# Fitting an antibody to a loop and helix of KaiB

How does an antibody grip a surface where charged, polar and greasy groups sit side by side? This site on KaiB, a circadian clock protein from an unclassified Mesorhizobium, presents a loop with an aspartate and a threonine, a helix with a proline and arginines, and a nearby leucine. Nonpolar surfaces favor being covered, while buried polar groups need partners to replace water.

Target sequence: MSHNNLSVLRATLRLYIAGDTPAARRALESRLKIQEFAGGIEIETVDILVHPEEAEKAGILATPTLSDESATPPRRLVGDISNIDQVLDYFGYYKKDGGHDHS

Starting antibody Fv: VH: EVQLVESGGGLMRPGGSLKLSCAASGFTFSDYSMSWVRQTPEKRLEWVAYISAKSLSTYYADTEKGRFTISRDNAKNTLYLQLSSLKIEDTAMYYCVRLWDDDTDKLYWGQGTSVTVSS VL: DIKMTQSPSSMYASLGERVTFTCKASQDIDKDLSWFQQRPGKSPKTLIYRADNLADGVPSRFSGSGSGQDYSLTISSLEYEDMGVYFCLQFKTFPFTFGGGTKLELK

The two are predicted to dock like this:
């Protein structure tokens, strides 16, 4: 395993939520796990009840939505992001070397 | 135990204003989002307003159309609802509601305060 | 807004009967639904959270089920203290919306 793989895992994603709902809470919990397992990923949370203009600019039609806005077109997962492996696969990130040994 | 005690209801004329209060105890008030829910005389439940724990976001039902303001004072453990331009259809029991238990999707309801609007 | 259609609007049932109330959401709410009981003169009380989880202190004769758009609440053996009105609530998206209620009357 190479240190270069860990350095490739740095990215900024956006998690769009709409107020304090149970679905938003589940997504925020998943955000923490994603950041833990794939070091170097930063996930910015945007609450569209606070910033409705951000939802309009990004064309967000549903929440929660996890998005890579740097891609053209943006890459997005809508709804349940609790399957961390599938999320990392979708965005092209690798788990840290010791990710599954944390427990 | 979670306790929510509403006050400030009463009999009002149309066009009047009224401020409802909800005293919270038994939990760390500043950690929880809060709402007002009302029950009409026909027993219909309507979600009226939402405020986040730190007052960063609010949300109002369309029926208020800018007539109501939700606010909170976390230092006093108190939630407020300012009712303005009251209409007869605002007649209801108003409940203070704490959103979400720590481990579940459970809501906590107060006992309610009654608002009657009539000519 | 997500519309919640609750059925029936009222029901008469005998002690010991099994009764079932339904709620239909206008779109998929992924079990973001709670059931409440309101006894006469009281505030609502949570019975079931996230569609099928029994709240603490609620008798085991109550149960919830459903997914997607269709949900139900069942009382396996009706007791006289179960008289009141039952509401469903979706909390998938703001504004949160309630069903119209089911009034349960004994006999």
């Amino acid at each position: 395993m190479s240190h270069n793989n860990l350095s490739v895992l740095r990215a900024t994603l956006r998690l769009y939520i709409a107020g304090d709902t149970p679905a938003a809470r589940r997504a925020l919990e998943s955000r923490l796990k994603i950041q833990e397992f794939a070091g170097g990923i930063e996930i910015e949370t945007v609450d569209i009840l606070v910033h409705p203009e951000e939802a309009e600019k990004a064309g967000i039609l549903a929440t929660p939505t996890l998005s890579d806005e740097s891609a053209t077109p943006p890459r997005r997962l809508v709804g349940d992001i609790s399957n961390i492996d599938q999320v990392l696969d979708y965005f092209g990130y690798y788990k840290k070397d010791g990710g599954h040994d944390h427990s | 135990e979670v306790q929510l005690v509403e006050s400030g209801g009463g009999l009002m004329r149309p066009g009047g204003s009224l401020k409802l209060s909800c005293a919270a105890s038994g939990f760390t008030f500043s950690d929880y989002s809060m709402s007002w829910v009302r029950q009409t005389p026909e027993k219909r439940l309507e979600w009226v307003a939402y405020i986040s724990a730190k007052s960063l976001s609010t949300y109002y039902a369309d029926t208020e159309k800018g007539r109501f303001t939700i606010s909170r004072d976390n230092a006093k453990n108190t939630l407020y609802l300012q009712l303005s331009s009251l209409k007869i259809e605002d007649t209801a029991m108003y409940y203070c509601v704490r959103l979400w238990d720590d481990d579940t999707d459970k809501l906590y309801w107060g006992q309610g305060t009654s608002v009657t609007v009539s000519s | 807004d997500i519309k919640m259609t609750q059925s029936p609007s009222s029901m008469y049932a005998s002690l010991g009967e099994r009764v079932t109330f339904t709620c239909k959401a206008s779109q998929d709410i992924d079990k973001d639904l709670s059931w409440f009981q309101q006894r006469p003169g009281k505030s609502p009380k949570t019975l079931i959270y996230r569609a099928d989880n029994l709240a603490d202190g609620v008798p085991s004769r109550f149960s919830g089920s459903g997914s997607g758009q269709d949900y139900s609440l069942t009382i396996s053996s009706l007791e006289y203290e179960d008289m009141g009105v039952y509401f469903c609530l979706q909390f998938k998206t703001f504004p949160f919306t309630f069903g119209g209620g089911t009034k349960l009357e004994l006999k």

Numbering is sequential along each chain. Every structure here is computed, and every effect reflects a prediction model's score for the interface, not a measurement. Each mutant is built on the running best, initially the starting antibody, and compared with it.

## Heavy-chain S57D and light-chain F94Y

What do two more polar side chains bring? Heavy-chain Ser57, in CDR-H2, grazes target Asp47, Leu49 and Val50, while light-chain Phe94, in CDR-L3, rests against target Gly19, Thr21 and Leu49.

The mutant ranks about level and is not kept. Tyr94 preserves the packing and adds a hydrogen bond to the target's Asp20 backbone. Asp57 meets Val50 but approaches the like charge of Asp47, so gains and costs may cancel.

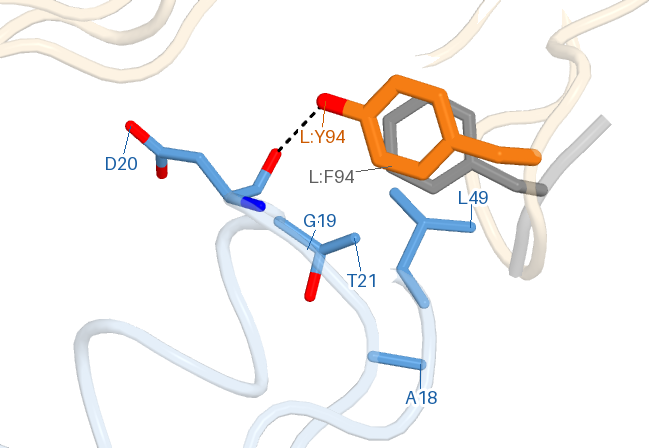
Light-chain F94Y near target Gly19, Asp20, Thr21 and Leu49, with the old side chain gray, the new one orange and target residues blue. Only one of the repeated predictions is pictured each time, with dashes for its possible hydrogen bonds; the text goes by what most predictions agree on, which may be fewer bonds.

## Light-chain F91Q and F96G

Can CDR-L3 do without two rings? Light-chain Phe91 covers target Pro22, and Phe96 covers target Thr21.

Predicted affinity decreases sharply, and the model cannot place the antibody reliably. Lost nonpolar cover is a likely cause, though the two replacements cannot be judged separately.

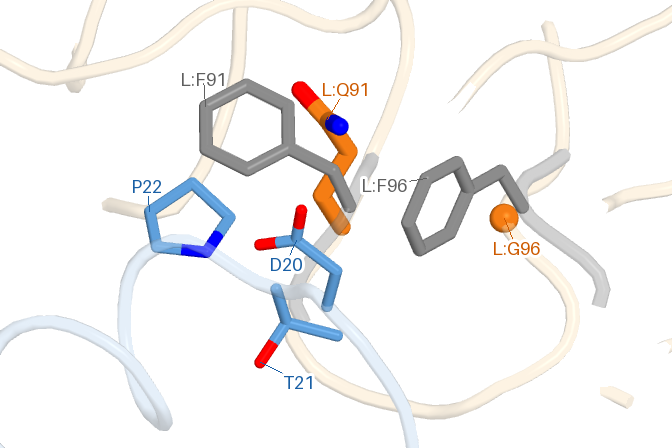
Light-chain F91Q and F96G, laid onto the earlier pose, near target Asp20, Thr21 and Pro22.

## Heavy-chain S33V

What if a small polar residue turns nonpolar? Heavy-chain Ser33, in CDR-H1, touches target Asp20 and hydrogen bonds to it.

The mutant ranks far worse, with no dependable binding geometry. Valine has no hydroxyl, so it probably deprives the carboxylate of a partner and may crowd it too.

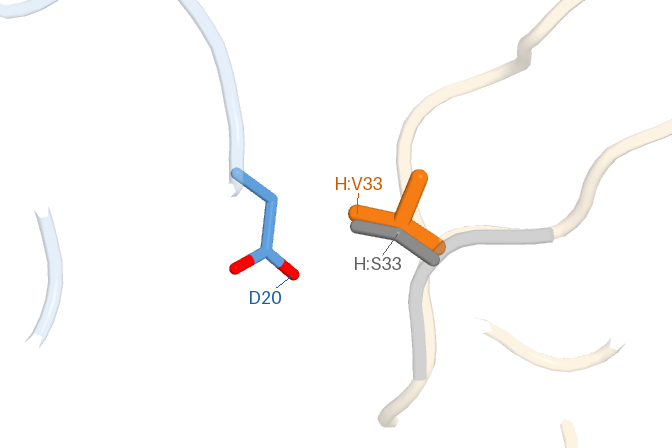
Heavy-chain S33V, laid onto the earlier pose, beside target Asp20.

## Heavy-chain D105W and light-chain F96Q

Can a ring be added in one place and removed in another? Heavy-chain Asp105, in CDR-H3, lies against target Pro22, and light-chain Phe96 against target Thr21.

This mutant is greatly inferior by the score, and its placement is uncertain. Tryptophan may be too bulky, glutamine may cover the threonine poorly, or both.

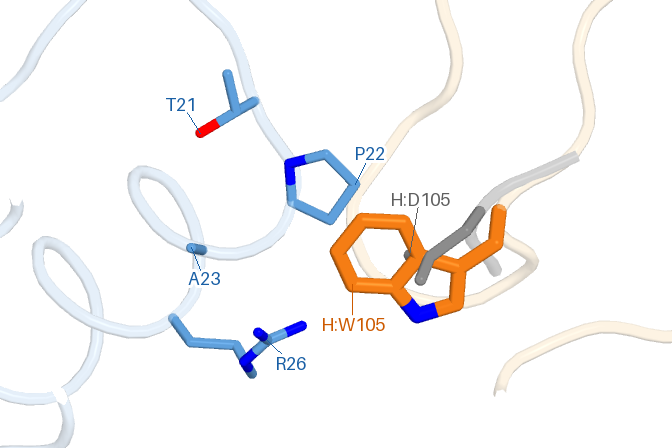
Heavy-chain D105W, laid onto the earlier pose, near target Thr21, Pro22, Ala23 and Arg26.

## Light-chain R50A and F96Y

What follows from removing a charge and adding a hydroxyl? Light-chain Arg50, in CDR-L2, sits near the like charge of target Arg26, and Phe96 contacts target Thr21.

Predicted affinity decreases steeply, and no trustworthy complex emerges. Any relief from repulsion is apparently outweighed. Arg50 may have another role, or the hydroxyl may not fit.

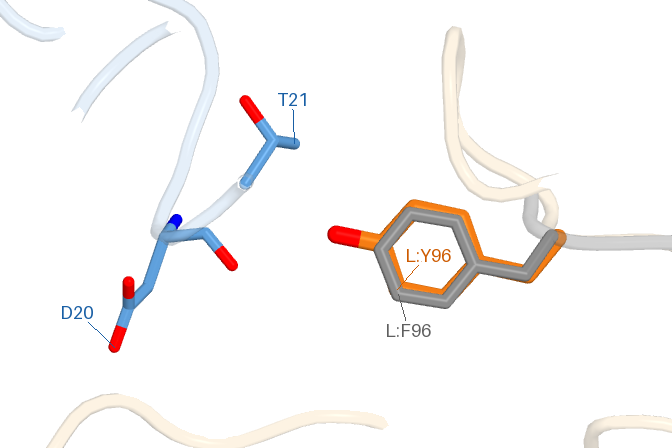
Light-chain F96Y, laid onto the earlier pose, near target Asp20 and Thr21.

## Heavy-chain Y50F

How much does one oxygen matter? Heavy-chain Tyr50, in CDR-H2, presses on target Asp20 and Leu49 and hydrogen bonds to the Asp20 backbone.

The mutant ranks much worse, and the model settles on no convincing arrangement. Only the hydroxyl is gone, which points to its hydrogen bond as an anchor for the loop.

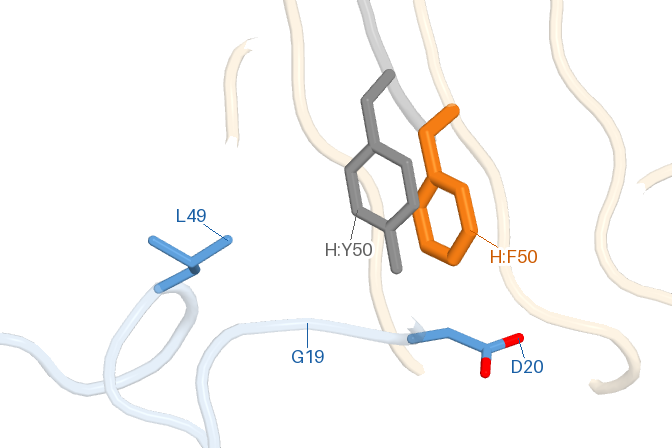
Heavy-chain Y50F near target Gly19, Asp20 and Leu49.

## Heavy-chain S33P and Y50F

Does a proline alter the response to Y50F? Heavy-chain Ser33 and Tyr50 both hydrogen bond to target Asp20, and this pair removes both hydroxyls.

By the score the mutant is far inferior, again without a reliable placement. Y50F alone causes a large drop, so the proline's own effect is unknown.

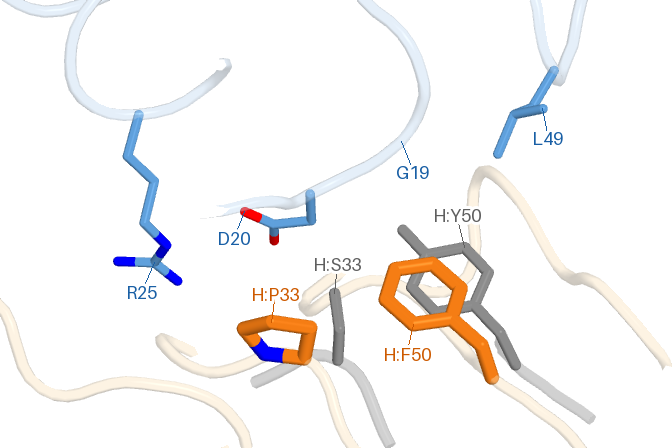
Heavy-chain S33P and Y50F near target Gly19, Asp20, Arg25 and Leu49.

## Light-chain K92L

Would leucine suit the interface's edge? Light-chain Lys92, in CDR-L3, only brushes target Thr21.

Predicted affinity is essentially unchanged, and the running best stands. Leu92 skims Thr21 and Ala23, probably burying too little to matter. Elsewhere, light-chain Phe94 loses contact with target Gly19, and light-chain Asp30 nears the like charge of target Asp80.

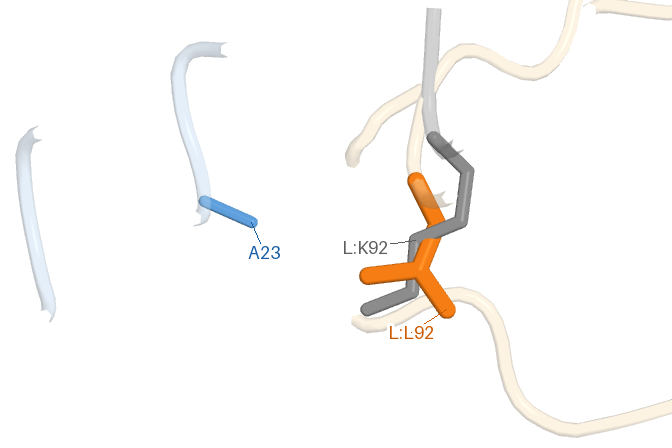
Light-chain K92L beside target Ala23.

## Light-chain F91N and F94R

Can polar groups stand in for aromatic ones? Light-chain Phe91 meets target Pro22, while Phe94 spans target Gly19, Thr21 and Leu49.

The mutant ranks far worse and yields no credible docking. An amide and a charge plausibly suit these largely nonpolar contacts poorly, although neither is tested alone.

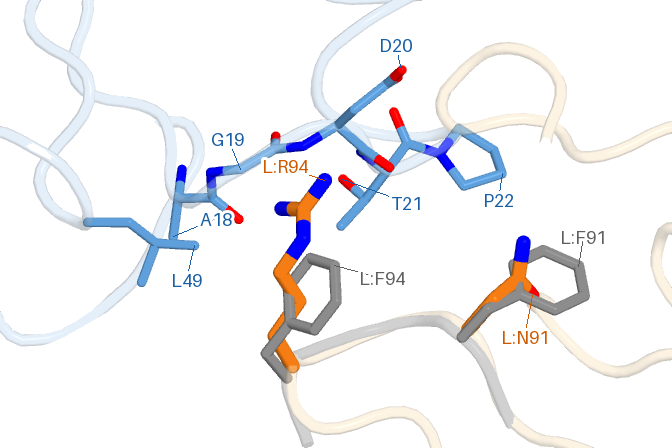
Light-chain F91N and F94R, laid onto the earlier pose, near target Ala18 through Pro22 and Leu49.

## Heavy-chain A53P and light-chain F91Y

What do a proline and an extra hydroxyl do together? Heavy-chain Ala53, in CDR-H2, has no persistent target contact, and light-chain Phe91 rests on target Pro22.

Predicted affinity increases, and this mutant becomes the running best, carrying both replacements forward. Tyr91 still covers Pro22, and Pro53 makes no lasting contact, so these contacts do not explain the gain. Proline might stiffen its loop, but either replacement could be responsible.

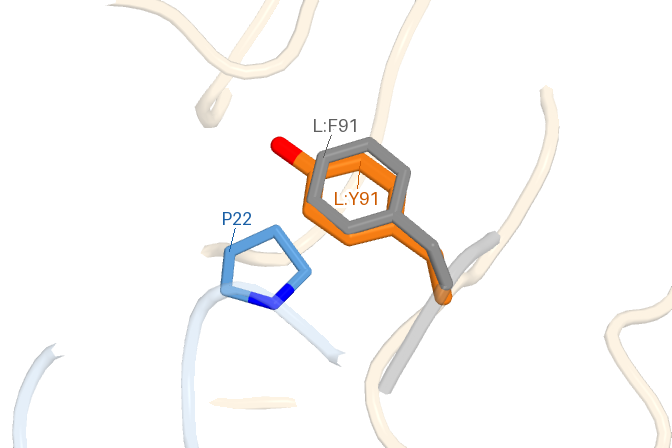
Light-chain F91Y beside target Pro22.

## Heavy-chain S57K and D105R

How does added positive charge fare? In the running best, heavy-chain Ser57 lies against target Leu49, and Asp105 against target Pro22.

The mutant is much inferior by the score, with its position on the target unresolved. Both side chains grow longer, and Arg105 could be repelled by the helix's arginines, but the pair leaves the cause open.

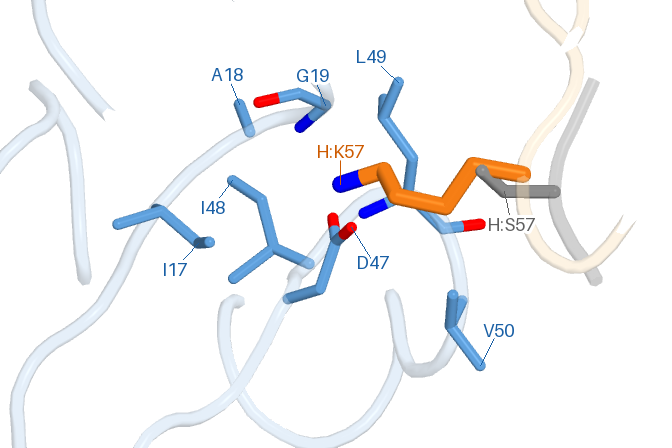
Heavy-chain S57K, laid onto the earlier pose, near target Ala18, Gly19 and Asp47 through Val50.

## Heavy-chain Y50G and L99R

Could an arginine near the aspartate substitute for a tyrosine? Heavy-chain Tyr50 hydrogen bonds to the target's Asp20 backbone and contacts Asp20 and Leu49. Leu99, in CDR-H3, just reaches Asp20.

Predicted affinity decreases greatly. Gly50 holds no stable contact, and Arg99 only grazes Asp20, without a salt bridge. Losing the tyrosine could suffice to explain this, though the arginine may contribute.

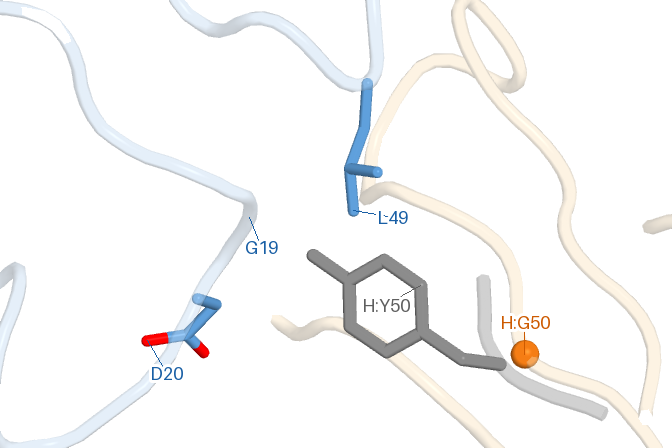
Heavy-chain Y50G near target Gly19, Asp20 and Leu49.

## Light-chain F96Q

What does this glutamine do by itself? It displaces light-chain Phe96, the ring against target Thr21.

The mutant ranks far worse. Gln96 hardly reaches Thr21, and a new contact between light-chain Phe94 and target Ala18 does not compensate. Close nonpolar cover of the threonine appears important.

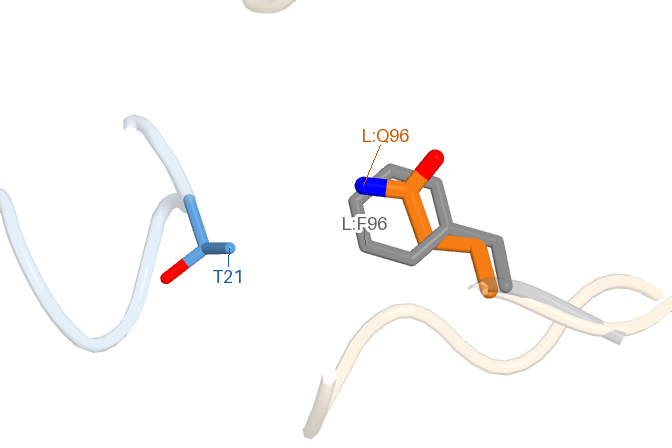
Light-chain F96Q beside target Thr21.

## Heavy-chain S33I and light-chain F96Y

Is there room for two larger residues? Heavy-chain Ser33 hydrogen bonds to target Asp20, and light-chain Phe96 covers target Thr21.

By the score this mutant is far inferior, and its binding geometry is uncertain. Isoleucine probably shares valine's drawback beside the carboxylate. F96Y again has a companion, so its own effect remains unknown.

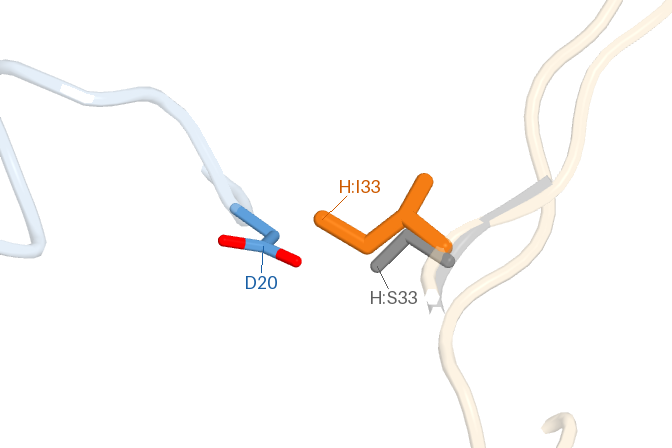
Heavy-chain S33I, laid onto the earlier pose, beside target Asp20.

## Heavy-chain D105G

Is this aspartate dispensable? Heavy-chain Asp105 packs against target Pro22 but forms no salt bridge with the target.

Predicted affinity decreases markedly, with no secure placement. That one contact hardly explains so large a loss. The aspartate may also shape CDR-H3 or offset nearby positive charge, roles that tryptophan and arginine might fail to fill as well.

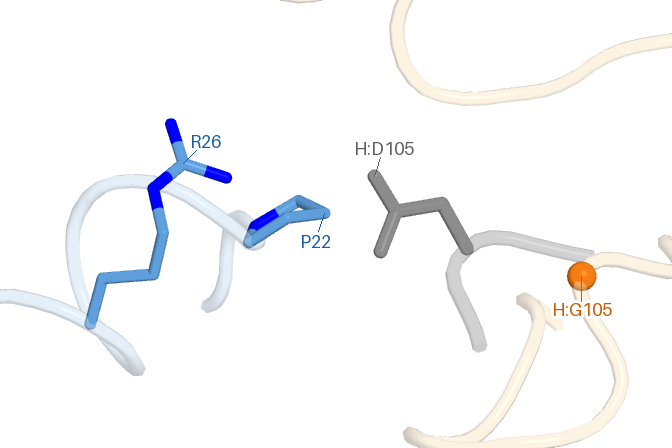
Heavy-chain D105G, laid onto the earlier pose, near target Pro22 and Arg26.

## Heavy-chain Y50W

Can a larger ring do tyrosine's job? Heavy-chain Tyr50 pairs its hydrogen bond to the target's Asp20 backbone with packing on Asp20 and Leu49.

The mutant ranks worse, though by less than the other mutants at this position. Trp50 contacts Gly19, Asp20 and Leu49, and heavy-chain Trp100 gains contact with Asp20, but the hydrogen bond from position 50 is gone. Broader packing seems to compensate only partly.

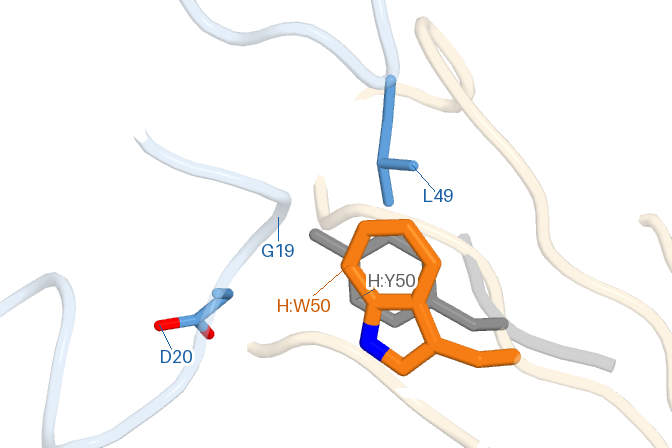
Heavy-chain Y50W near target Gly19, Asp20 and Leu49.

## Heavy-chain S57K

What does lysine do here alone? Heavy-chain Ser57 touches target Leu49, with target Asp47 nearby.

Predicted affinity decreases sharply, and the complex is no longer modelled with confidence. Charge alone would suggest attraction to Asp47, yet the earlier mutant with aspartate here held level. Lysine may simply be too long for the space.

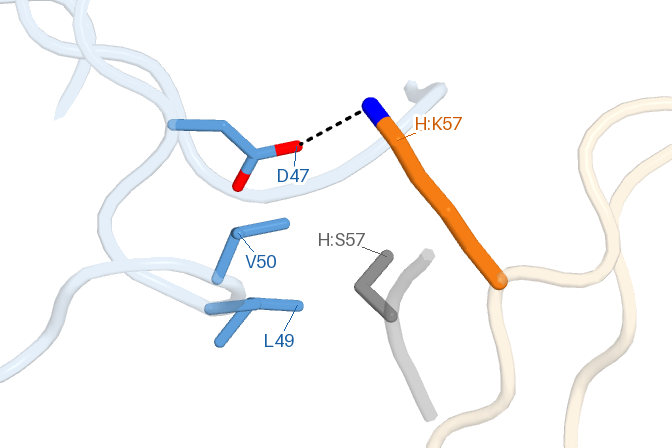
Heavy-chain S57K near target Asp47, Leu49 and Val50.

## Heavy-chain L56E

What happens when a peripheral leucine becomes an acid? Heavy-chain Leu56, in CDR-H2, makes only glancing contact with target Val50.

The mutant is superior by the score and becomes the running best. Glu56 still only skims Val50, while heavy-chain Trp100 gains contact with target Asp20. The local contacts do not explain the improvement, though glutamate may suit an exposed position better.

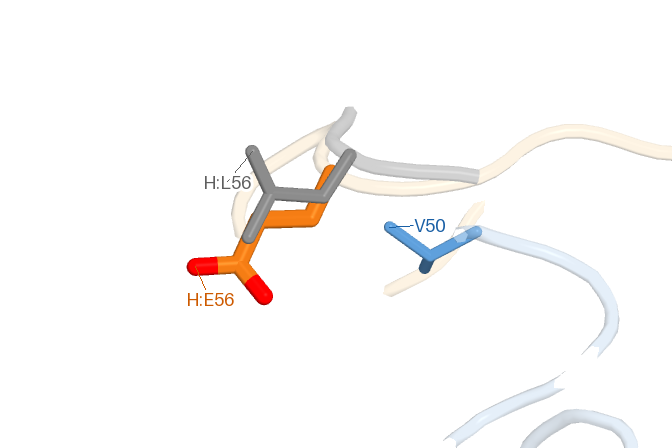
Heavy-chain L56E beside target Val50.

## The resulting antibody

The overall best carries heavy-chain A53P and L56E and light-chain F91Y. It ranks far better than the start, and its predicted interface is moderately confident.

Final antibody Fv: VH: EVQLVESGGGLMRPGGSLKLSCAASGFTFSDYSMSWVRQTPEKRLEWVAYISPKSESTYYADTEKGRFTISRDNAKNTLYLQLSSLKIEDTAMYYCVRLWDDDTDKLYWGQGTSVTVSS VL: DIKMTQSPSSMYASLGERVTFTCKASQDIDKDLSWFQQRPGKSPKTLIYRADNLADGVPSRFSGSGSGQDYSLTISSLEYEDMGVYFCLQYKTFPFTFGGGTKLELK

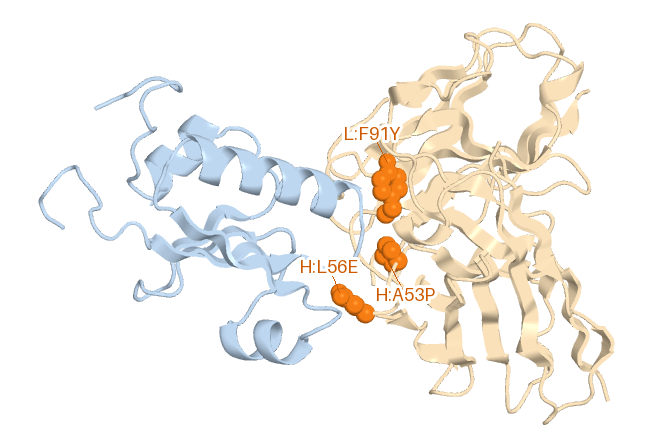
The final complex, with the target pale blue, the antibody pale orange and side chains that differ from the start as orange spheres.

## What does this target want from a binder?

The predictions favor hydroxyl partners for target Asp20: a small serine at heavy-chain 33, and a tyrosine at heavy-chain 50 to reach the backbone. Heavy-chain Trp100, never varied, also hydrogen bonds to that backbone and covers target Asp20, Thr21, Pro22 and Arg25.

Around these bonds, they favor aromatic cover: light-chain Tyr91 on target Pro22, Phe96 on Thr21, and Phe94, or perhaps tyrosine, across Thr21 and Leu49. Heavy-chain Tyr59 and a compact residue at 57 also meet Leu49, and heavy-chain Asp105 is worth retaining beside Pro22. On the helix, the final model shows a salt bridge from light-chain Asp32 to target Arg26 and a backbone hydrogen bond between heavy-chain Asp101 and target Arg25, neither tested by replacement.

The predictions disfavor removing the hydroxyls around Asp20, trading CDR-L3 rings for nonaromatic polar residues, and placing lysine at heavy-chain 57 or glycine at heavy-chain 105. They favor leaving the central contacts intact, with glutamate at the peripheral heavy-chain 56 and with heavy-chain Pro53 and light-chain Tyr91 taken as a pair.